# Antibody Fv design against a Desulfovibrionaceae anti-sigma factor antagonist

Target, an anti-sigma factor antagonist: MQAGLELVTEKRGQAIVLHPMGRLDNATATAFQQGVERVLAMGETRIVVDLAGLEYISSAGMRALLALAMQLRSRPQGAVAFARPAGMVQDVLKLAGFHQMFTIHATLEDALQG

Starting Fv, with heavy (HC) and light (LC) chains each numbered sequentially: VH: EVQLVQSGAEVKKPGASVKVSCKASGYTFTRSWLYWVRQAPGQGLEWIGEIDPPYGDKNFNEKFKSRATLTVDTSTSTAYLELSSLRSEDTAVYYCARGYEFDYWGQGTLVTVSS VL: DIQMTQSPSSLSASVGDRVTITCKASQNVLKVLAWFQQKPGKAPKGLIRSASTLLSGVPSRFSGSGSGTDFTLTISSLQPEDFATYYCQQLLYVPGTFGQGTKVEIK

The predicted pose of the binder on its target:
């Protein structure tokens, strides 16, 4: 069965950038978390999540992003930043108060410098 | 402004089912998540589950998972909770709420289960 | 399930008093914590989201603080209309558990 989420990773400087594309919801949250776990198992401490490719996020998806933040907080030198939410995802995350818990950058470049 | 208007009170016998509606207005129905909570007489609040339009993504408190059904009708901006195999301990006021941290609540629907 | 423990379970206070209600989570919930007010016979009303952000229309005498496991709701100068039961709730984990409630009575 094909999931509604594709997760692309890339190294940029001292950070790993995650590009979730499609829908982050109850059906895809586990695959996202498994992808995150693989990145963290390699010892990476600085993660940038590029939200530009997300078309939808549910309550389960929100919790998946928060779980990533929790995992990084438990690591020495752990850091997470978020960039480029758009469309309905931007509206939903704002209504959920996500911007009050995390800095959300308008560009990927700003997130990488932070 | 934002309103969540629920269906009227219900009286049911043990073993029956009940379906509570929650009609939303004053915002874009597909841009906010919906939650269901109940409160037994004299008791605190209990989270039942969530349903996230437009795709109907769902999660449940395990206590209710086998008996609760959550649906949405985006054409009428209405959410529904159906609870089956009712017992007397299901007597409660049932609320719908909007937003991840529940910034708007419906007025509540009293469901009474008695033999 | 995450346990949410409020203290105290009830209190009586006079108009003008500073009232403090605490909420303790059994594990780290970041700032994903809300406070609600419920008056008898009414639906709960949101007061605070994200631990400290006051919701629209809520009087400025209400404030919230905390992160992780320990959270506080403060009413800086209690008013007669603040007679109610107050609940905290975490929504980081499913199910989104509520505290048992704190009943505030005006003397």
């Amino acid at each position: 069965m094909q999931a509604g989420l594709e997760l692309v990773t890339e190294k940029r400087g001292q950070a790993i950038v995650l590009h979730p594309m499609g829908r982050l919801d109850n059906a895809t949250a586990t695959a996202f978390q498994q992808g995150v776990e693989r990145v963290l198992a390699m010892g990476e401490t600085r993660i940038v999540v590029d939200l530009a490719g997300l078309e939808y996020i549910s309550s389960a998806g929100m919790r998946a992003l928060l779980a990533l933040a929790m995992q990084l907080r438990s690591r020495p030198q752990g850091a997470v930043a978020f960039a480029r939410p758009a469309g309905m995802v931007q509206d939903v995350l704002k209504l959920a108060g996500f911007h009050q818990m995390f800095t959300i950058h308008a560009t990927l470049e700003d997130a990488l410098q932070g | 402004e934002v309103q969540l208007v629920q269906s009227g009170a219900e009286v049911k016998k043990p073993g029956a089912s009940v379906k509570v509606s929650c009609k939303a207005s004053g915002y874009t129905f597909t841009r906010s998540w919906l939650y269901w909570v109940r409160q037994a007489p004299g008791q605190g609040l209990e989270w039942i589950g969530e349903i996230d339009p437009p795709y109907g993504d769902k999660n449940f408190n395990e206590k209710f998972k086998s008996r609760a059904t959550l649906t949405v009708d985006t054409s009428t901006s209405t959410a529904y909770l159906e609870l089956s195999s009712l017992r007397s301990e299901d007597t409660a006021v049932y609320y719908c709420a909007r937003g991840y941290e529940f910034d708007y609540w419906g007025q509540g629907t009293l469901v009474t289960v008695s033999s | 399930d995450i346990q949410m423990t409020q203290s105290p379970s009830s209190l009586s206070a006079s108009v003008g008093d500073r009232v403090t209600i605490t909420c303790k989570a059994s594990q780290n919930v970041l700032k994903v914590l809300a406070w609600f007010q419920q008056k008898p016979g009414k639906a709960p009303k949101g007061l605070i989201r994200s631990a400290s952000t006051l919701l629209s229309g809520v009087p400025s005498r209400f404030s919230g603080s905390g992160s992780g496991t320990d959270f506080t709701l403060t009413i800086s100068s209690l008013q007669p209309e603040d007679f109610a039961t107050y609940y905290c709730q975490q929504l980081l984990y499913v199910p989104g558990t509520f505290g048992q409630g704190t009943k505030v009575e005006i003397k």

All structures and binding outcomes here were computed, not measured.

## HC Y100→F

HC Y100, in CDR-H3, lay against target S59, M62 and A96. Against the starting design, Y100→F was predicted to give a better binder, and this candidate became the current lead. Phenylalanine kept the M62 and A96 contacts but left S59, and HC Y35 lost its hydrogen bond to that serine. This largely nonpolar patch probably suited a ring without a hydroxyl to bury.

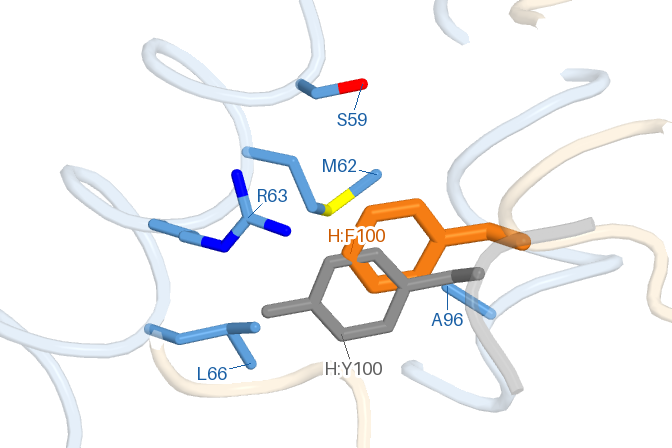
HC Y100→F near target S59, M62 and A96, with the old side chain gray, the new one orange and target residues blue. Only one of the repeated predictions is pictured each time, with dashes for its possible hydrogen bonds; the text follows the consensus of the predictions, so the two can differ.

## HC D52→T

HC D52, in CDR-H2, touched target S58 and hydrogen-bonded to Y56 and to both the backbone and side chain of S59. When modelled, D52→T underperformed the current lead and was dropped. Threonine stayed against Y56 and S58 but lost both S59 bonds, which likely depended on the carboxylate.

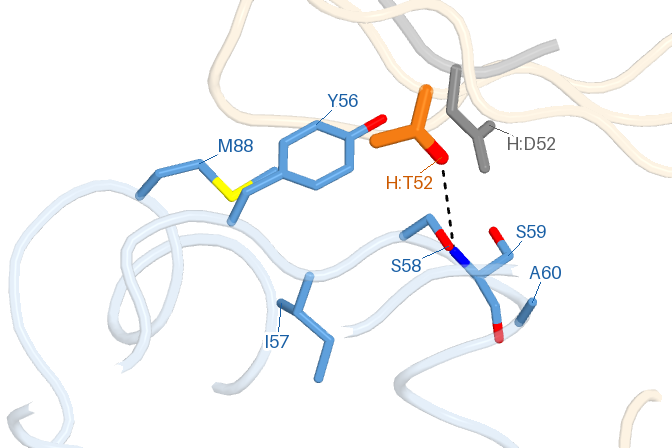
HC D52→T beside target Y56, S58 and S59.

## HC R31→A

HC R31, in CDR-H1, rested on target M88 and formed a salt bridge with D91. Predicted binding was impaired in the R31→A candidate, so arginine stayed. Alanine lost both interactions and only grazed target V92 and L95, suggesting that arginine's reach and charge were useful here.

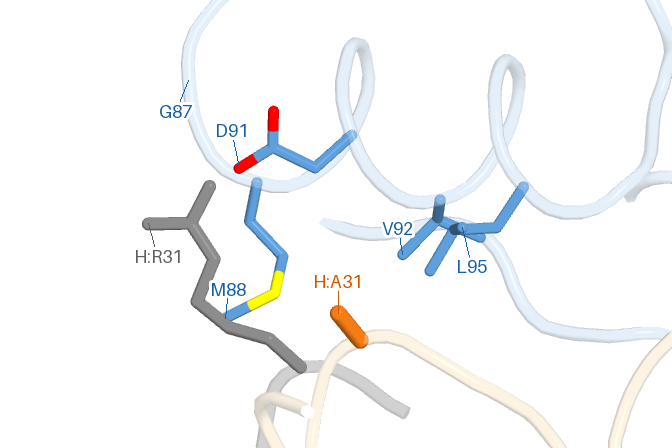
HC R31→A with target M88, D91, V92 and L95.

## HC W33→F

HC W33, in CDR-H1, covered target I57, S58, S59, M62 and V92 and hydrogen-bonded to the I57 backbone. The W33→F mutation left predicted affinity about the same and was not adopted. Phenylalanine lost I57 but reached the other four residues, and HC N59 gained a bond to S59. A smaller aromatic ring apparently supplied enough packing.

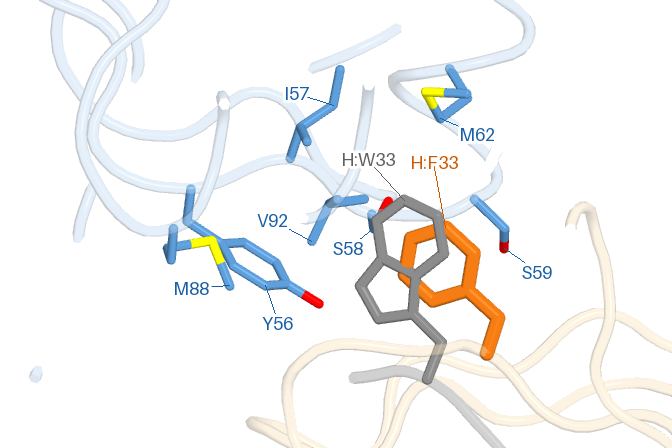
HC W33→F among target I57, S58, S59, M62 and V92.

## LC S52→M + LC L91→K

LC S52, in CDR-L2, had no persistent target contact, while LC L91, in CDR-L3, hydrogen-bonded through its backbone to target R63. Against the current lead, the pair was predicted to make a poorer binder and was discarded. M52 did not engage the target either, and K91 lost the bond. Repulsion between lysine and R63 was a plausible cause, but neither mutation was tested alone.

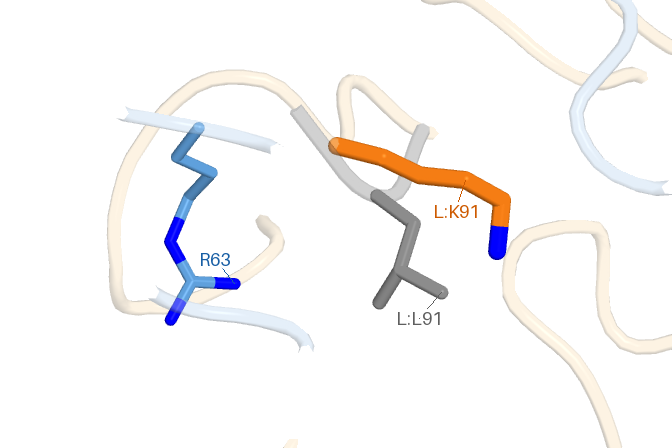
LC L91→K beside target R63.

## HC Y55→R + LC L30→I

HC Y55, in CDR-H2, leaned on target R23 and Y56, and LC L30, in CDR-L1, on target L66 and M70. In the prediction, this candidate performed like the current lead, which stayed in place. R55 kept both contacts and formed a salt bridge with target D25, but sat close to the positive R23. I30 retained only M70. Gains and losses may have cancelled.

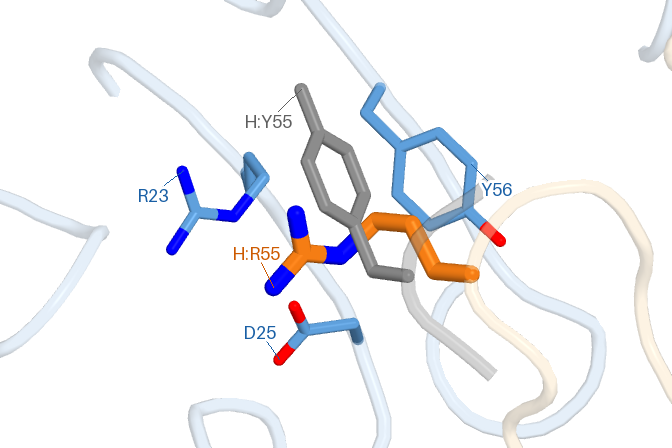
HC Y55→R with target R23, D25 and Y56.

## HC Y55→L

HC Y55, lying against target R23 and Y56, was next changed alone to leucine. Computed binding was greatly impaired, and tyrosine was kept. Leucine touched the same two residues, and although HC W33 drew away from target I57, the contacts did not explain so large a drop.

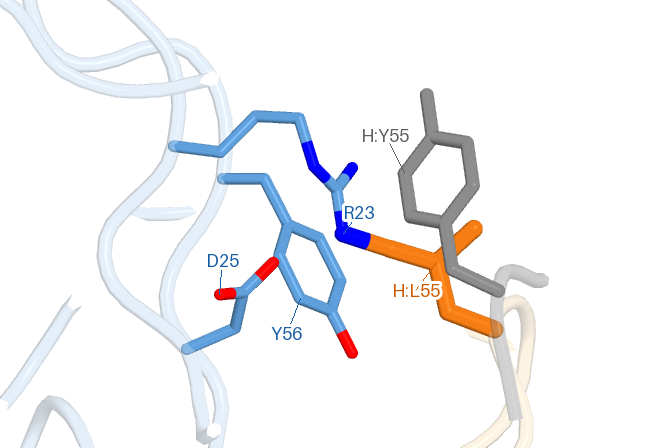
HC Y55→L with target R23, D25 and Y56.

## HC N59→W

HC N59, in CDR-H2, only brushed target N26, A60 and R63. The N59→W mutation sharply decreased predicted affinity and was rejected. The candidate could not be placed reliably on the target, so its contacts were unknown. The indole may have been too bulky for the space available.

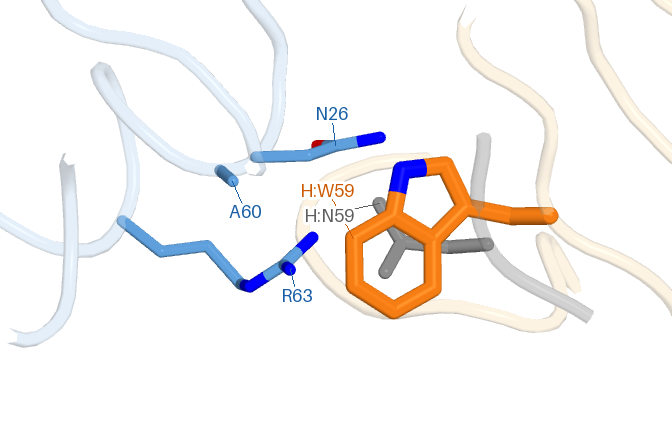
HC N59→W near target N26, A60 and R63.

## HC P54→W

HC P54, in CDR-H2, sat against target Y56. Compared with the current lead, P54→W was predicted to leave a far poorer binder, and proline stayed. No dependable bound structure emerged. Tryptophan might have crowded Y56, or losing the rigid proline might have reshaped the loop.

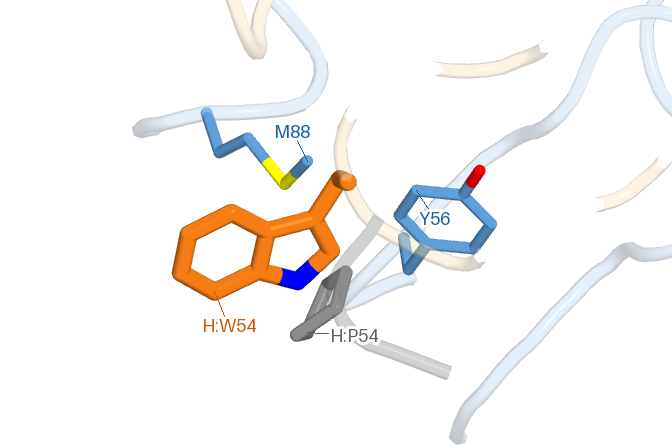
HC P54→W near target Y56 and M88.

## HC E50→Q + HC D57→I

In CDR-H2, HC E50 formed a salt bridge with target R63. HC D57 hydrogen-bonded to target S58 and the N26 backbone, close to the like-charged D25. As modelled, the double mutant fell far short of the current lead and was dropped. Its binding geometry was uncertain. Removing a salt bridge and a hydrogen-bonding side chain probably outweighed any relief of repulsion, though the share of each mutation was unknown.

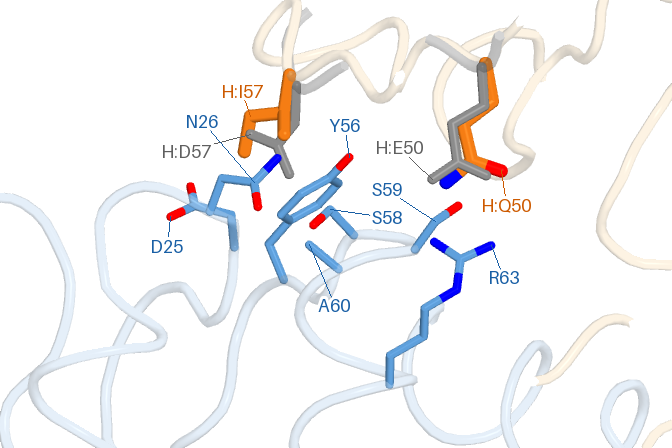
HC E50→Q + HC D57→I laid onto the earlier design's pose, with target D25, N26, S58 and R63.

## HC N59→Y + HC F100→E

HC N59 made glancing contact with target N26, A60 and R63, while HC F100 pressed on target M62 and A96. Predicted binding was severely impaired in this candidate, and neither mutation was kept. No trustworthy complex was obtained. Extra bulk at 59, a charge on the nonpolar patch at 100, or both could have been responsible.

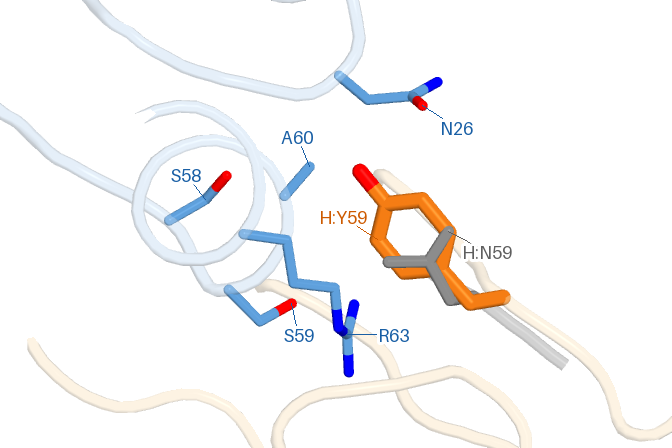
HC N59→Y near target N26, A60 and R63.

## HC P53→A + LC L91→N

Both residues made hydrogen bonds through their backbones, HC P53 in CDR-H2 to target Y56 and LC L91 to target R63. Together the mutations did not appreciably alter predicted affinity, and the current lead stood. A53 lost its bond and just reached Y56. N91 kept its bond and added a side-chain one to R63, while LC S50 gained one to target Q100. These effects possibly offset each other.

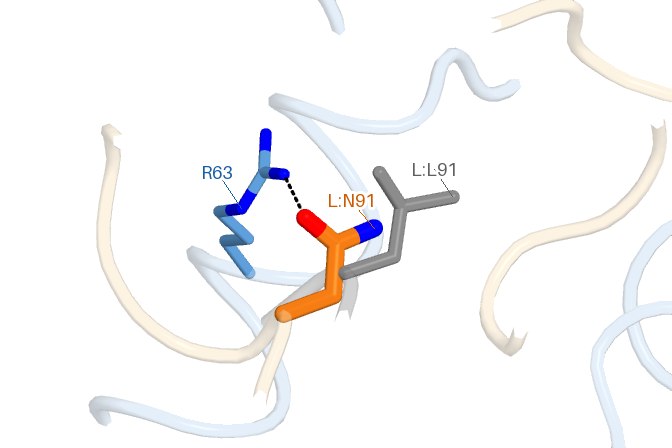
LC L91→N beside target R63.

## HC Y55→E + LC K31→L

HC Y55 contacted target R23 and Y56, whereas LC K31, in CDR-L1, had no lasting partner. Against the current lead, the pair was predicted to yield a poorer binder and was set aside. E55 kept both contacts and formed a salt bridge with R23, and L31 reached target M70, but LC V94 lost target R63. The added contacts brought no net benefit, and the cause of the decline was unclear.

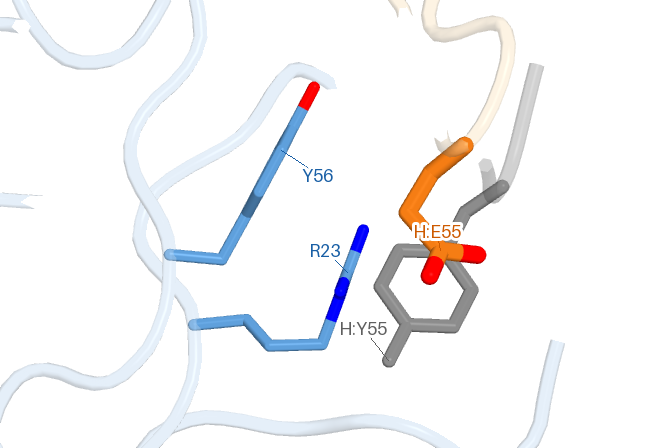
HC Y55→E with target R23 and Y56.

## LC V94→D

LC V94, in CDR-L3, lay against target R63. The V94→D candidate was computed to underperform the current lead by a wide margin and was rejected. Modelling gave no reliable placement on the target. Although an acid beside arginine could in principle form a salt bridge, lost nonpolar packing and the cost of desolvating aspartate may have dominated.

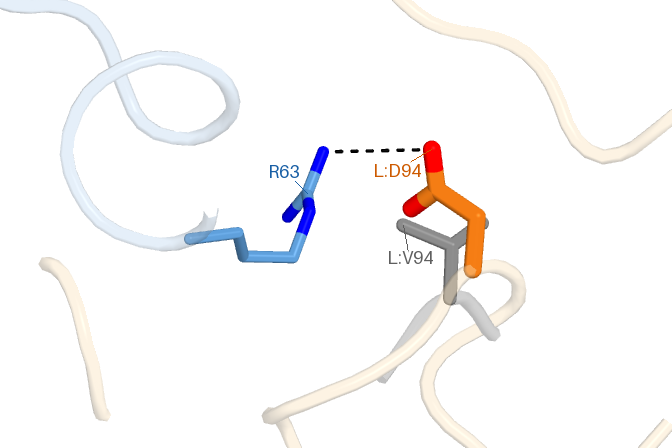
LC V94→D beside target R63.

## LC L30→I + LC L92→M

In the current lead, LC L30 touched target L66 and M70, and LC L92, in CDR-L3, touched L66. Predicted binding was improved, and this candidate became the current lead, carrying HC Y100→F with it. I30 kept both contacts, while M92 spanned L66, A67 and M70 along the target helix. Elsewhere, HC N59 and LC S50 gained hydrogen bonds to target S59 and Q100 respectively, and HC D57 lost its bond to the target N26 backbone. The longer, flexible methionine may have fitted this nonpolar surface better, but neither mutation was isolated.

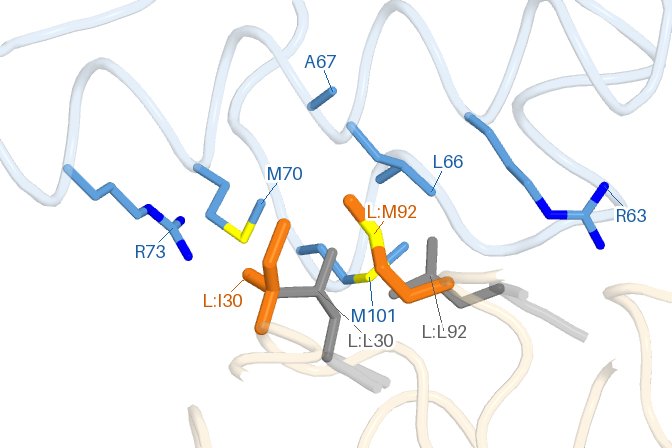
LC L30→I + LC L92→M with target L66, A67 and M70.

## LC I30→V

LC I30 rested on target L66 and M70. Shortening it to valine made little difference to predicted affinity, so isoleucine remained. Valine held M70 but no longer reached L66, suggesting that this position did not need to touch both.

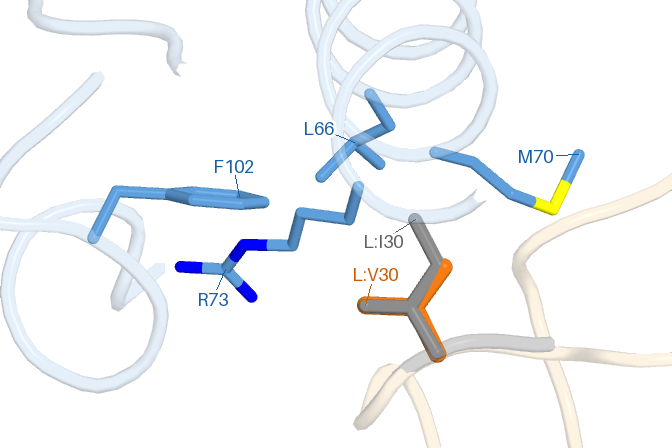
LC I30→V near target L66, M70 and R73.

## HC D52→Q + HC F100→D

HC D52 hydrogen-bonded to the backbone and side chain of target S59, and HC F100 lay against target M62, R63 and A96. Against the current lead, the pair was predicted to produce a much poorer binder and was discarded. No credible bound arrangement was found. Glutamine may have been too long for the S59 bonds, and aspartate ill-suited to the nonpolar patch, but their effects could not be separated.

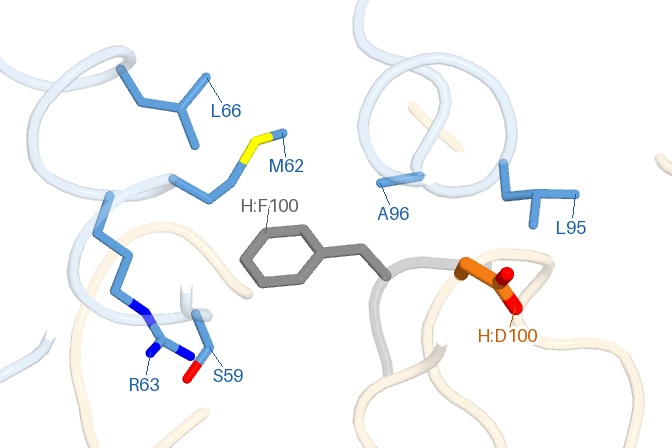
HC F100→D laid onto the earlier design's pose, with target M62, R63 and A96.

## Final design: HC Y100→F + LC L30→I + LC L92→M

The best design overall carried these three mutations. It was predicted to bind far better than the starting Fv, and its interface was modelled with confidence.

Final sequence: VH: EVQLVQSGAEVKKPGASVKVSCKASGYTFTRSWLYWVRQAPGQGLEWIGEIDPPYGDKNFNEKFKSRATLTVDTSTSTAYLELSSLRSEDTAVYYCARGFEFDYWGQGTLVTVSS VL: DIQMTQSPSSLSASVGDRVTITCKASQNVIKVLAWFQQKPGKAPKGLIRSASTLLSGVPSRFSGSGSGTDFTLTISSLQPEDFATYYCQQLMYVPGTFGQGTKVEIK

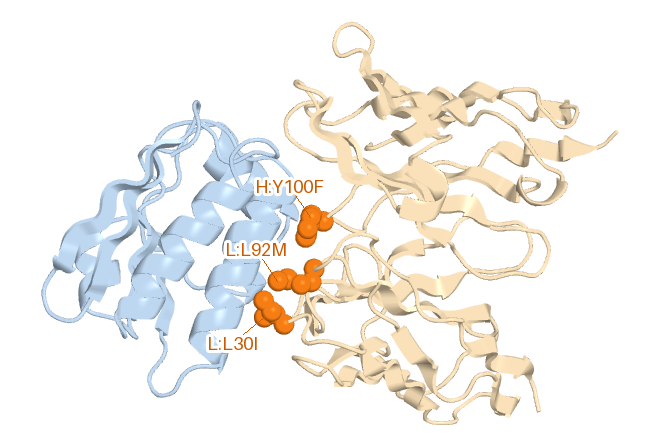
The whole final complex, with the target pale blue, the binder pale orange and side chains that differ from the start as orange spheres.

## What the predictions favored

The predictions favored nonpolar side chains against the target's helices. Phenylalanine at HC 100 suited target M62 and A96, and LC I30 with LC M92 suited target L66, A67 and M70, with valine about as good at LC 30. At HC 33, either tryptophan or phenylalanine covered target S58, S59, M62 and V92.

Among the polar contacts, they favored HC R31 opposite target D91 and HC D52 at target S59. HC E50 and D57, tested only together, were best left facing target R63 and the N26 and S58 loops. Tyrosine remained the safest choice at HC 55, where arginine was tolerated in a double mutant.

The predictions argued against tryptophan at HC 54 or 59, leucine at HC 55 and aspartate in place of LC V94. Acids at HC 100 also fared very poorly, though always alongside another mutation. Extra charge pairs were no shortcut, since neither candidate that gained a salt bridge was predicted to bind better.